Scientist: A phenylalanine on one of the target's helices lies under the minibinder's first strand, with two aspartates nearby. The target is a DNA methylase adenine-specific domain-containing protein.

Its sequence is MNVSSEQTGALMSPETQQLTSKALSLIEQSRYRMGTSQFVEAFIDQWAYLQTGLYPAKEEIPEELQPVAFELSHVLSAAMKRDPTSDVLGYVLSMSSFHKKGTNYFPTPPEIGRLLSLIVGSQSSTDFYEPCCGSGINAIHWMENLIENKGPEALAEASIYLEDIDPLMVKCCMLQLFHYFDSRDTTPKTLSIVGIDPLSRRTKNISYYAEKPPAPAATVAA

The starting binder is MRLRRILRSPERNSVVLRVDGELHVVTLPNSEVPSEGYAALIAKAEREYRAGNGRPALPLERR

Computed backbone of the complex, before any changes:
């Protein structure tokens, strides 16, 4: 039994399952023009760039597939907005024949990640570190547990440090976490998502660093 | 116009603003980031947005 993909699908709401099924169908439409793995990589690259202004996409999506990519981004955003604590991107990537290039990645099962976050949260830690973060779902569960135990203001004081050797997973993690932050209308004090080999510490030259916006005093001063 | 987040990479800073219910991104090379602090960065990003140099942080554009 594959714990990551089949269990993730079973935990999503029926409406979210419909959206992720649609996403998989859209990805399959790319097969006749380019490989589905190549399409997913190009799609995530372009989507991450459009959401952040960082790291312009290297490969363009063919013109015939632009309507497919447009619909895919809306379907995935709708799914993540509807169900922000489910591993939507992790599920879709695992089910879509995506090939992970050259990674020594060992994803933490969601139940173990949630257990670790409960232990850390109950001991008053406000920092979270995960060296193989994948789609970021364990960080999402950690943040949900922190909010549950200490309220949303505790998240505003937390620092989250995530690493993955695969640049594609770094981008997926960023996309999923930002949808989560928008759904909860909150952010941690700091967030760092870095493409890096967690053992050798060799960078993959991609990182997203985000900070909580400055206190309202800057708004009042205007 | 409401600040949502500030994002950094080694080469660029992006300011994500909520404007009329939609997210917009203004990206500056690090050489153009004001040395005076975050309030100056936010003000510069708002000026750049008003000058037409922001773009929607929406899903991919419709074709």
């Amino acid at each position: 039994m594959n714990v990551s993909s089949e269990q993730t699908g079973a935990l999503m709401s029926p409406e979210t399952q419909q959206l992720t099924s649609k996403a998989l169908s859209l990805i399959e439409q790319s097969r006749y023009r380019m490989g589905t793995s190549q399409f997913v990589e190009a799609f995530i690259d372009q989507w991450a760039y459009l959401q952040t202004g960082l790291y312009p996409a290297k490969e363009e999506i063919p013109e015939e597939l632009q309507p497919v990519a447009f619909e895919l981004s809306h379907v995935l955003s709708a799914a993540m907005k509807r169900d922000p604590t489910s591993d939507v991107l992790g599920y879709v990537l695992s089910m879509s024949s995506f090939h992970k290039k050259g990674t020594n990645y060992f994803p933490t099962p969601p139940e173990i990640g949630r257990l670790l976050s409960l232990i850390v949260g109950s001991q008053s830690s406000t920092d979270f570190y995960e060296p193989c973060c994948g789609s970021g779902i364990n960080a999402i569960h950690w943040m949900e547990n922190l909010i549950e135990n200490k309220g949303p203001e505790a998240l505003a004081e937390a620092s989250i440090y995530l690493e993955d050797i695969d640049p594609l997973m770094v981008k997926c993690c960023m996309l999923q976490l930002f949808h989560y932050f928008d759904s909860r209308d909150t952010t941690p004090k700091t967030l760092s998502i870095v493409g890096i080999d967690p053992l050798s510490r060799r960078t993959k030259n991609i990182s997203y660093y985000a900070e909580k916006p400055p206190a309202p005093a800057a708004t009042v001063a205007a | 116009m409401r600040l949502r987040r500030i994002l950094r990479s080694p080469e660029r800073n992006s300011v994500v603003l909520r404007v009329d219910g939609e997210l917009h991104v203004v990206t500056l090379p690090n050489s153009e980031v004001p040395s005076e602090g975050y309030a100056a960065l936010i003000a510069k990003a708002e000026r750049e947005y008003r000058a037409g140099n922001g773009r929607p942080a929406l899903p991919l554009e419709r074709r």

Colleague: That phenylalanine is F178. Every structure and binding outcome we discuss is computed, not measured. Mutated residues always belong to the binder, and the partners they touch to the target.

Scientist: R4 forms salt bridges with D182 and D185, while L60 rests against F43, Q46, L50 and A69. After R4→F + L60→M, does the binder attach better?

Colleague: Yes, far better in the prediction, and this becomes the current lead. F4 meets F178, F181, D185 and T187, while M60 adds packing against W47, F70 and S73. Both probably bury more nonpolar surface, though their contributions can't be separated.

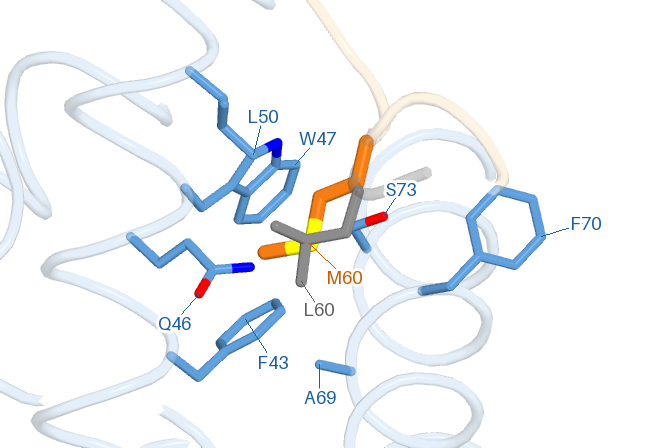
L60→M, with the old side chain gray and the new orange, among blue target residues including F43, W47 and F70. Only one of the repeated predictions is pictured each time, with dashes for its possible hydrogen bonds; the description keeps to bonds found in a majority of the models.

Scientist: T27 touches G53, R55 hydrogen-bonds to the backbone of Y49 and L50, and A57 grazes Q51 and F178. Might T27→Q + R55→V + A57→L bind more poorly?

Colleague: Yes, poorer binding is expected. Q27 shifts to T52 and L57 lies against Q51, but V55 has no lasting contact. Losing the arginine's hydrogen bonds may contribute.

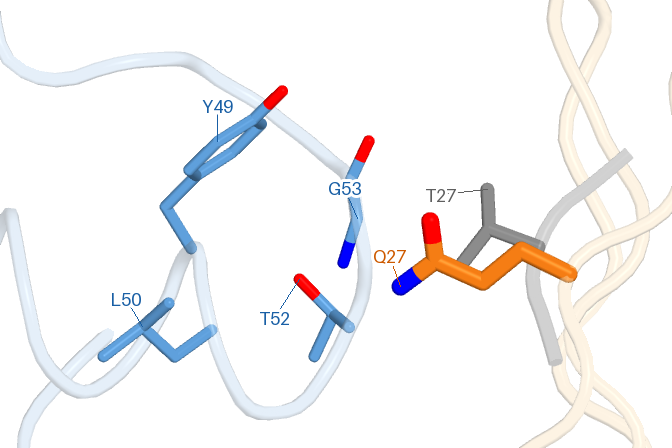
T27→Q, with target residues Y49, L50, T52 and G53.

Scientist: In the binder's tail, L58 touches H179 and D182, and P59 touches H74 and S77. How would you describe the impact of L58→F + P59→L?

Colleague: Negligible, the prediction suggests, so the current lead stays. F58 also reaches Q51, K81 and F178, while L59 keeps only H74, and binder L7 loses F178. Gains and losses may cancel.

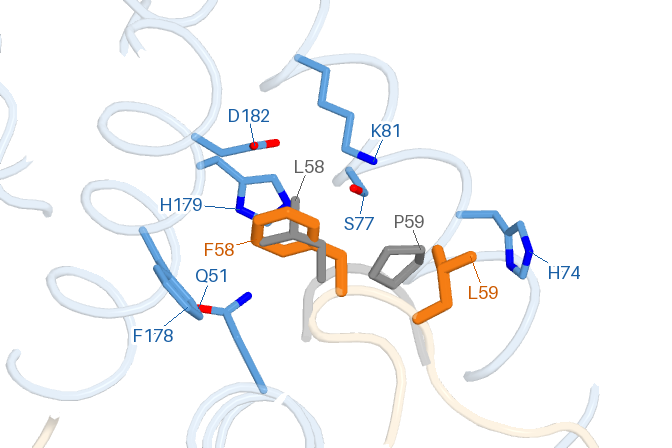
L58→F + P59→L, with target residues including H74, F178 and H179.

Scientist: R2 pairs with D185, and R62 brushes F70. What does R2→Q + R62→E do to affinity?

Colleague: It lowers the predicted affinity. E62 lies against F70, but Q2 loses the salt bridge. Removing positive charge beside an acidic patch is a plausible cause, though neither mutation appears alone.

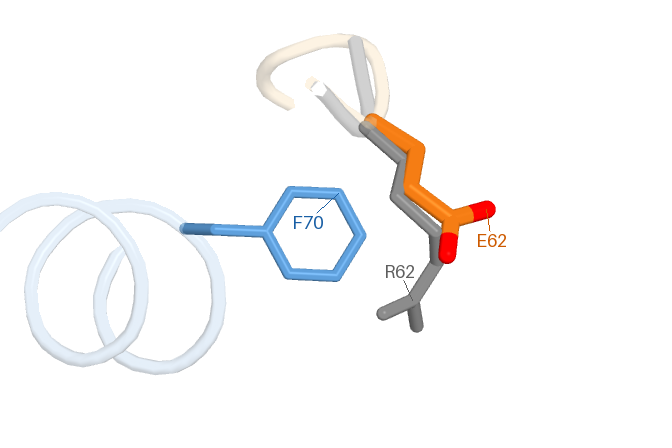
R62→E beside target F70.

Scientist: R18 forms salt bridges with D182 and D185, R55 bonds to the backbone of Y49 and L50, and A57 skims Q51 and F178. Weaker or stronger with R18→F + R55→K + A57→L?

Colleague: Much weaker, as modelled. The binder has no reliable placement, so there are no new contacts to interpret. Phenylalanine cannot replace those salt bridges, which may be part of the reason.

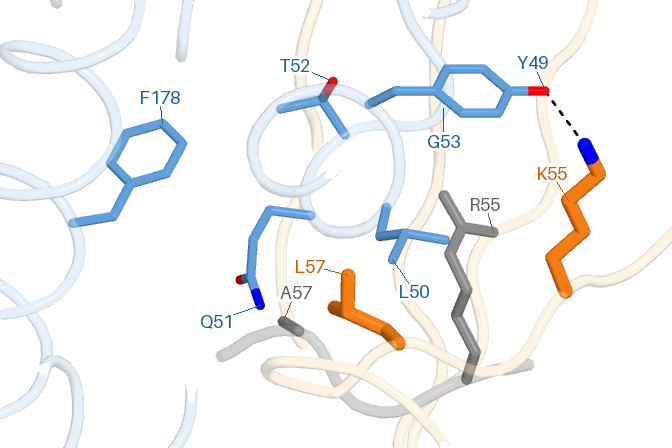
A57→L + R55→K, with target residues including Y49, L50 and Q51.

Scientist: T27 sits against G53, and R62 only just reaches F70. Is T27→H + R62→F bad news for binding?

Colleague: Yes, predicted binding falls sharply. The complex is too uncertain for contacts to explain why.

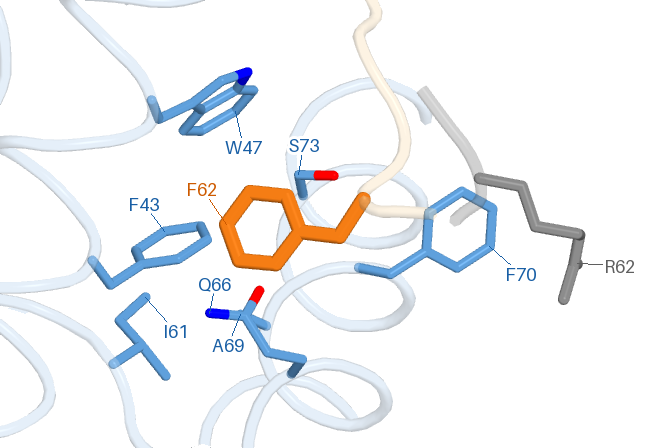
R62→F, overlaid on the current lead's pose, with target residues including Q66 and F70.

Scientist: On the first strand, R5 touches T187, A210 and E211, and hydrogen-bonds to T187 and the backbone of P188 and K189. Does the binder attach better after R5→M?

Colleague: Yes, it is predicted to, and this variant becomes the current lead. M5 lies against F178, F181, T187 and A210. A flexible, nonpolar side chain apparently gains more from those aromatic rings than it loses in hydrogen bonds.

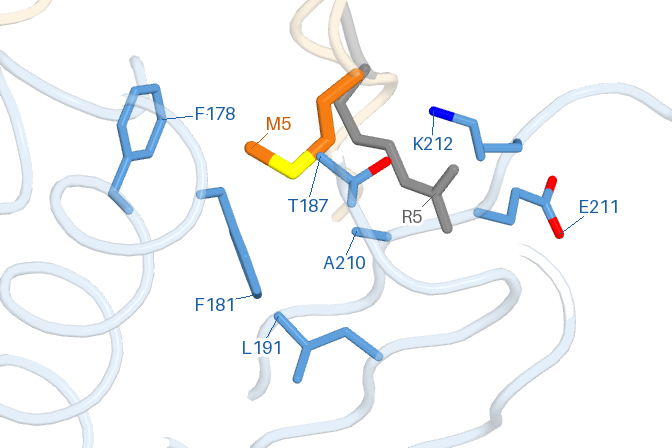
R5→M, with target residues including F178, F181, T187 and A210.

Scientist: On the second strand, R12 hydrogen-bonds to Y49 and the backbone of G53, and leans on L54 and P56. Might R12→P bind more poorly?

Colleague: Yes, far poorer binding is expected, with no dependable pose. Proline cannot make those side-chain bonds and lacks a backbone amide hydrogen, so it may also disturb the strand.

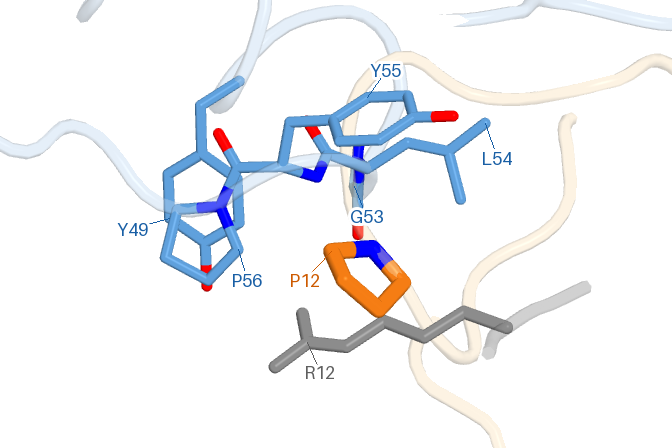
R12→P, overlaid on the current lead's pose, with target residues including Y49, G53 and P56.

Scientist: L58 now contacts Q51, F178, H179 and D182. What is the impact of L58→D?

Colleague: Most likely negligible, going by the prediction, and it isn't kept. D58 merely grazes K81. The leucine's packing seems dispensable, so touching the target need not mean contributing much.

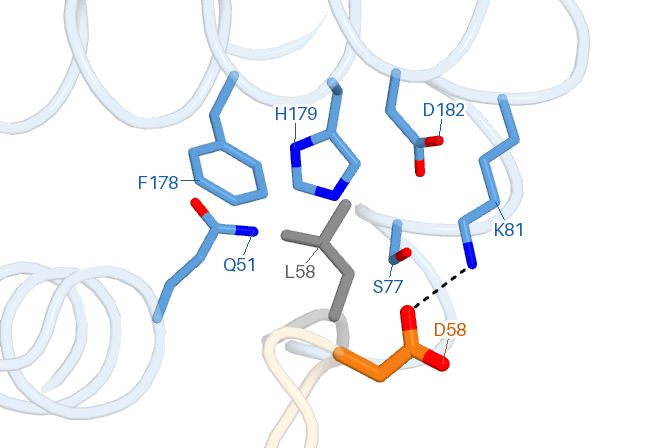
L58→D, with target residues including K81, F178 and D182.

Scientist: I6 pairs backbones with E211 and touches P213, L23 touches F178 and D182, and L58 has the same partners as before. What does I6→Y + L23→K + L58→T do to affinity?

Colleague: Computed affinity drops. K23 gains a salt bridge to D182, but Y6 contacts E211 without the backbone bond, and T58 hardly reaches Q51. Since position 58 tolerates other substitutions, I suspect the other two mutations.

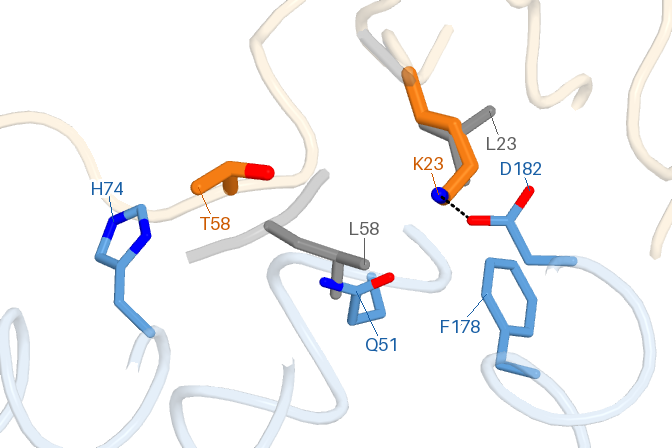
L58→T + L23→K, with the old binder overlaid on the new pose, near target Q51, F178 and D182.

Scientist: R18 holds D182 and D185 through salt bridges and also bonds to the D182 backbone. Weaker or stronger with R18→P?

Colleague: Weaker, by prediction. P18 makes no stable contact. The lost charge pairing probably matters, although proline could also distort the second strand.

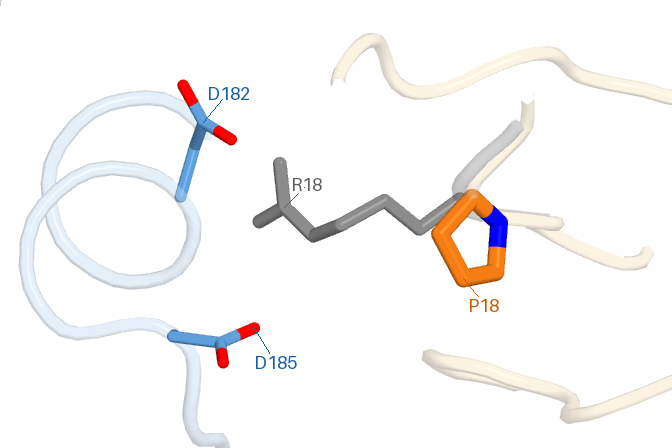
R18→P, with target D182 and D185.

Scientist: L7 nestles among T52, L54, M174, Y208 and A210, S14 bonds to the T52 backbone, and A57 touches F178. Is L7→R + S14→A + A57→I bad news?

Colleague: Yes, modelled binding weakens. R7 and the I57 backbone bond to Q51, and R7 touches F178, while A14 loses contact. The new polar bonds may not repay the loss of the leucine's hydrophobic seat and the serine's hydroxyl.

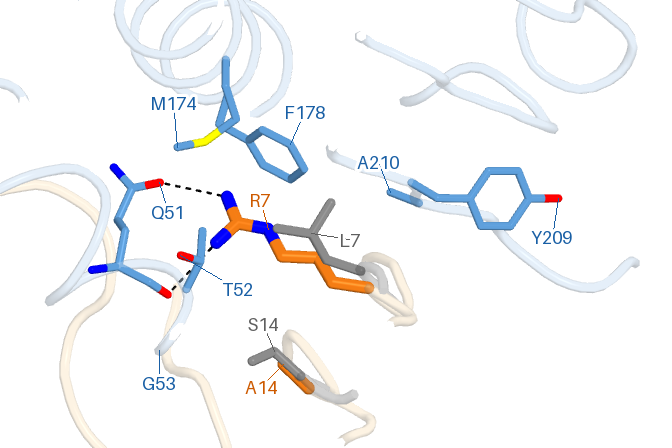
L7→R + S14→A, with target residues including Q51, T52 and M174.

Scientist: S9 lies against L54 and Y55, and R63 lightly touches Q46 and Q66. Does the binder attach better after S9→W + R63→Q?

Colleague: No, it is predicted to attach far less well, and no trustworthy pose emerges. Tryptophan may be too bulky there, but that is conjecture.

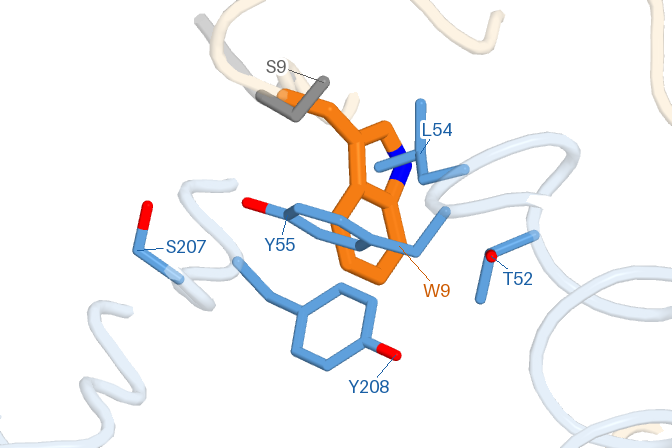
S9→W, overlaid on the current lead's pose, with target residues including L54, Y55 and Y208.

Scientist: S9 touches L54 and Y55, P59 touches S73 and H74, and M60 sits among F43, Q46, W47, L50 and S73. Might S9→N + P59→V + M60→F bind more poorly?

Colleague: No, better binding is expected, making this the current lead. N9 and V59 keep the same partners, while F60 also reaches I61, A69 and F70, and binder R63 gains a salt bridge to target E63. The ring plausibly fills this aromatic pocket better, but the credit belongs to the combination.

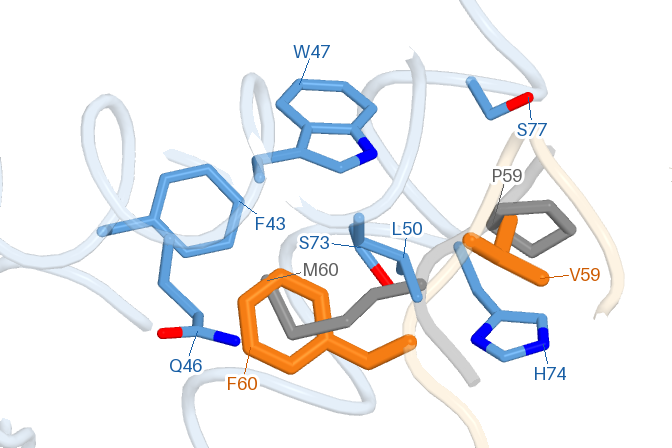
M60→F + P59→V, with target residues including F43, W47, S73 and H74.

Scientist: R12 engages Y49, G53, L54 and P56, S14 bonds to the T52 backbone, and E22 brushes K81. What does R12→V + S14→Y + E22→Q do to affinity?

Colleague: It lowers predicted affinity greatly. Y14 contacts Q51, T52 and G53, but V12 and Q22 hold nothing steadily, and binder L7 loses L54, M174 and Y208. Losing R12 may be costly, as the proline variant also suggests, and the tyrosine may displace L7.

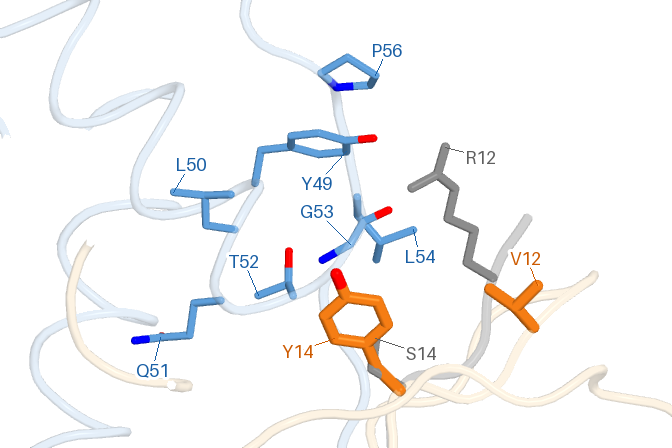
S14→Y + R12→V, with target residues including Y49, T52 and G53.

Scientist: Which design comes out best overall?

Colleague: The one carrying R4→F + R5→M + S9→N + P59→V + L60→F, which is predicted to bind far better than the start, with a confidently modelled interface.

Its sequence is MRLFMILRNPERNSVVLRVDGELHVVTLPNSEVPSEGYAALIAKAEREYRAGNGRPALVFERR

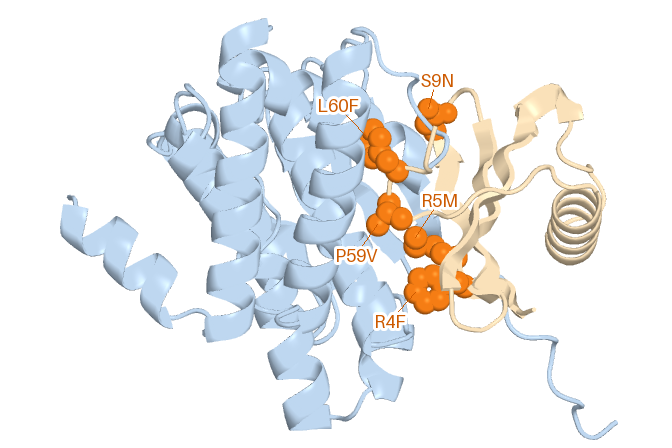
The final complex, with the target pale blue, the binder pale orange and side chains that differ from the start as orange spheres.

Scientist: So what does this target want from a binder?

Colleague: The predictions favor hydrophobic side chains in two places. On the binder's first strand, F4, M5 and L7 cover the target surface around F181, F178 and M174. In the tail, a large nonpolar residue such as F60 fills the pocket lined by target F43, W47 and F70. Of these, only M5 is supported by a single mutation.

Around them, the predictions favor polar anchors: binder R2 and R18 at the acidic patch of target D182 and D185, R12 bonding to target Y49 and G53, and a small hydrogen-bond donor at position 14. Binder position 58 is tolerant. They argue against proline at 12 or 18 and, less certainly because the mutations come in groups, against charge at 7, great bulk at 9 or 14, and replacing binder T27, R55, A57 or R62.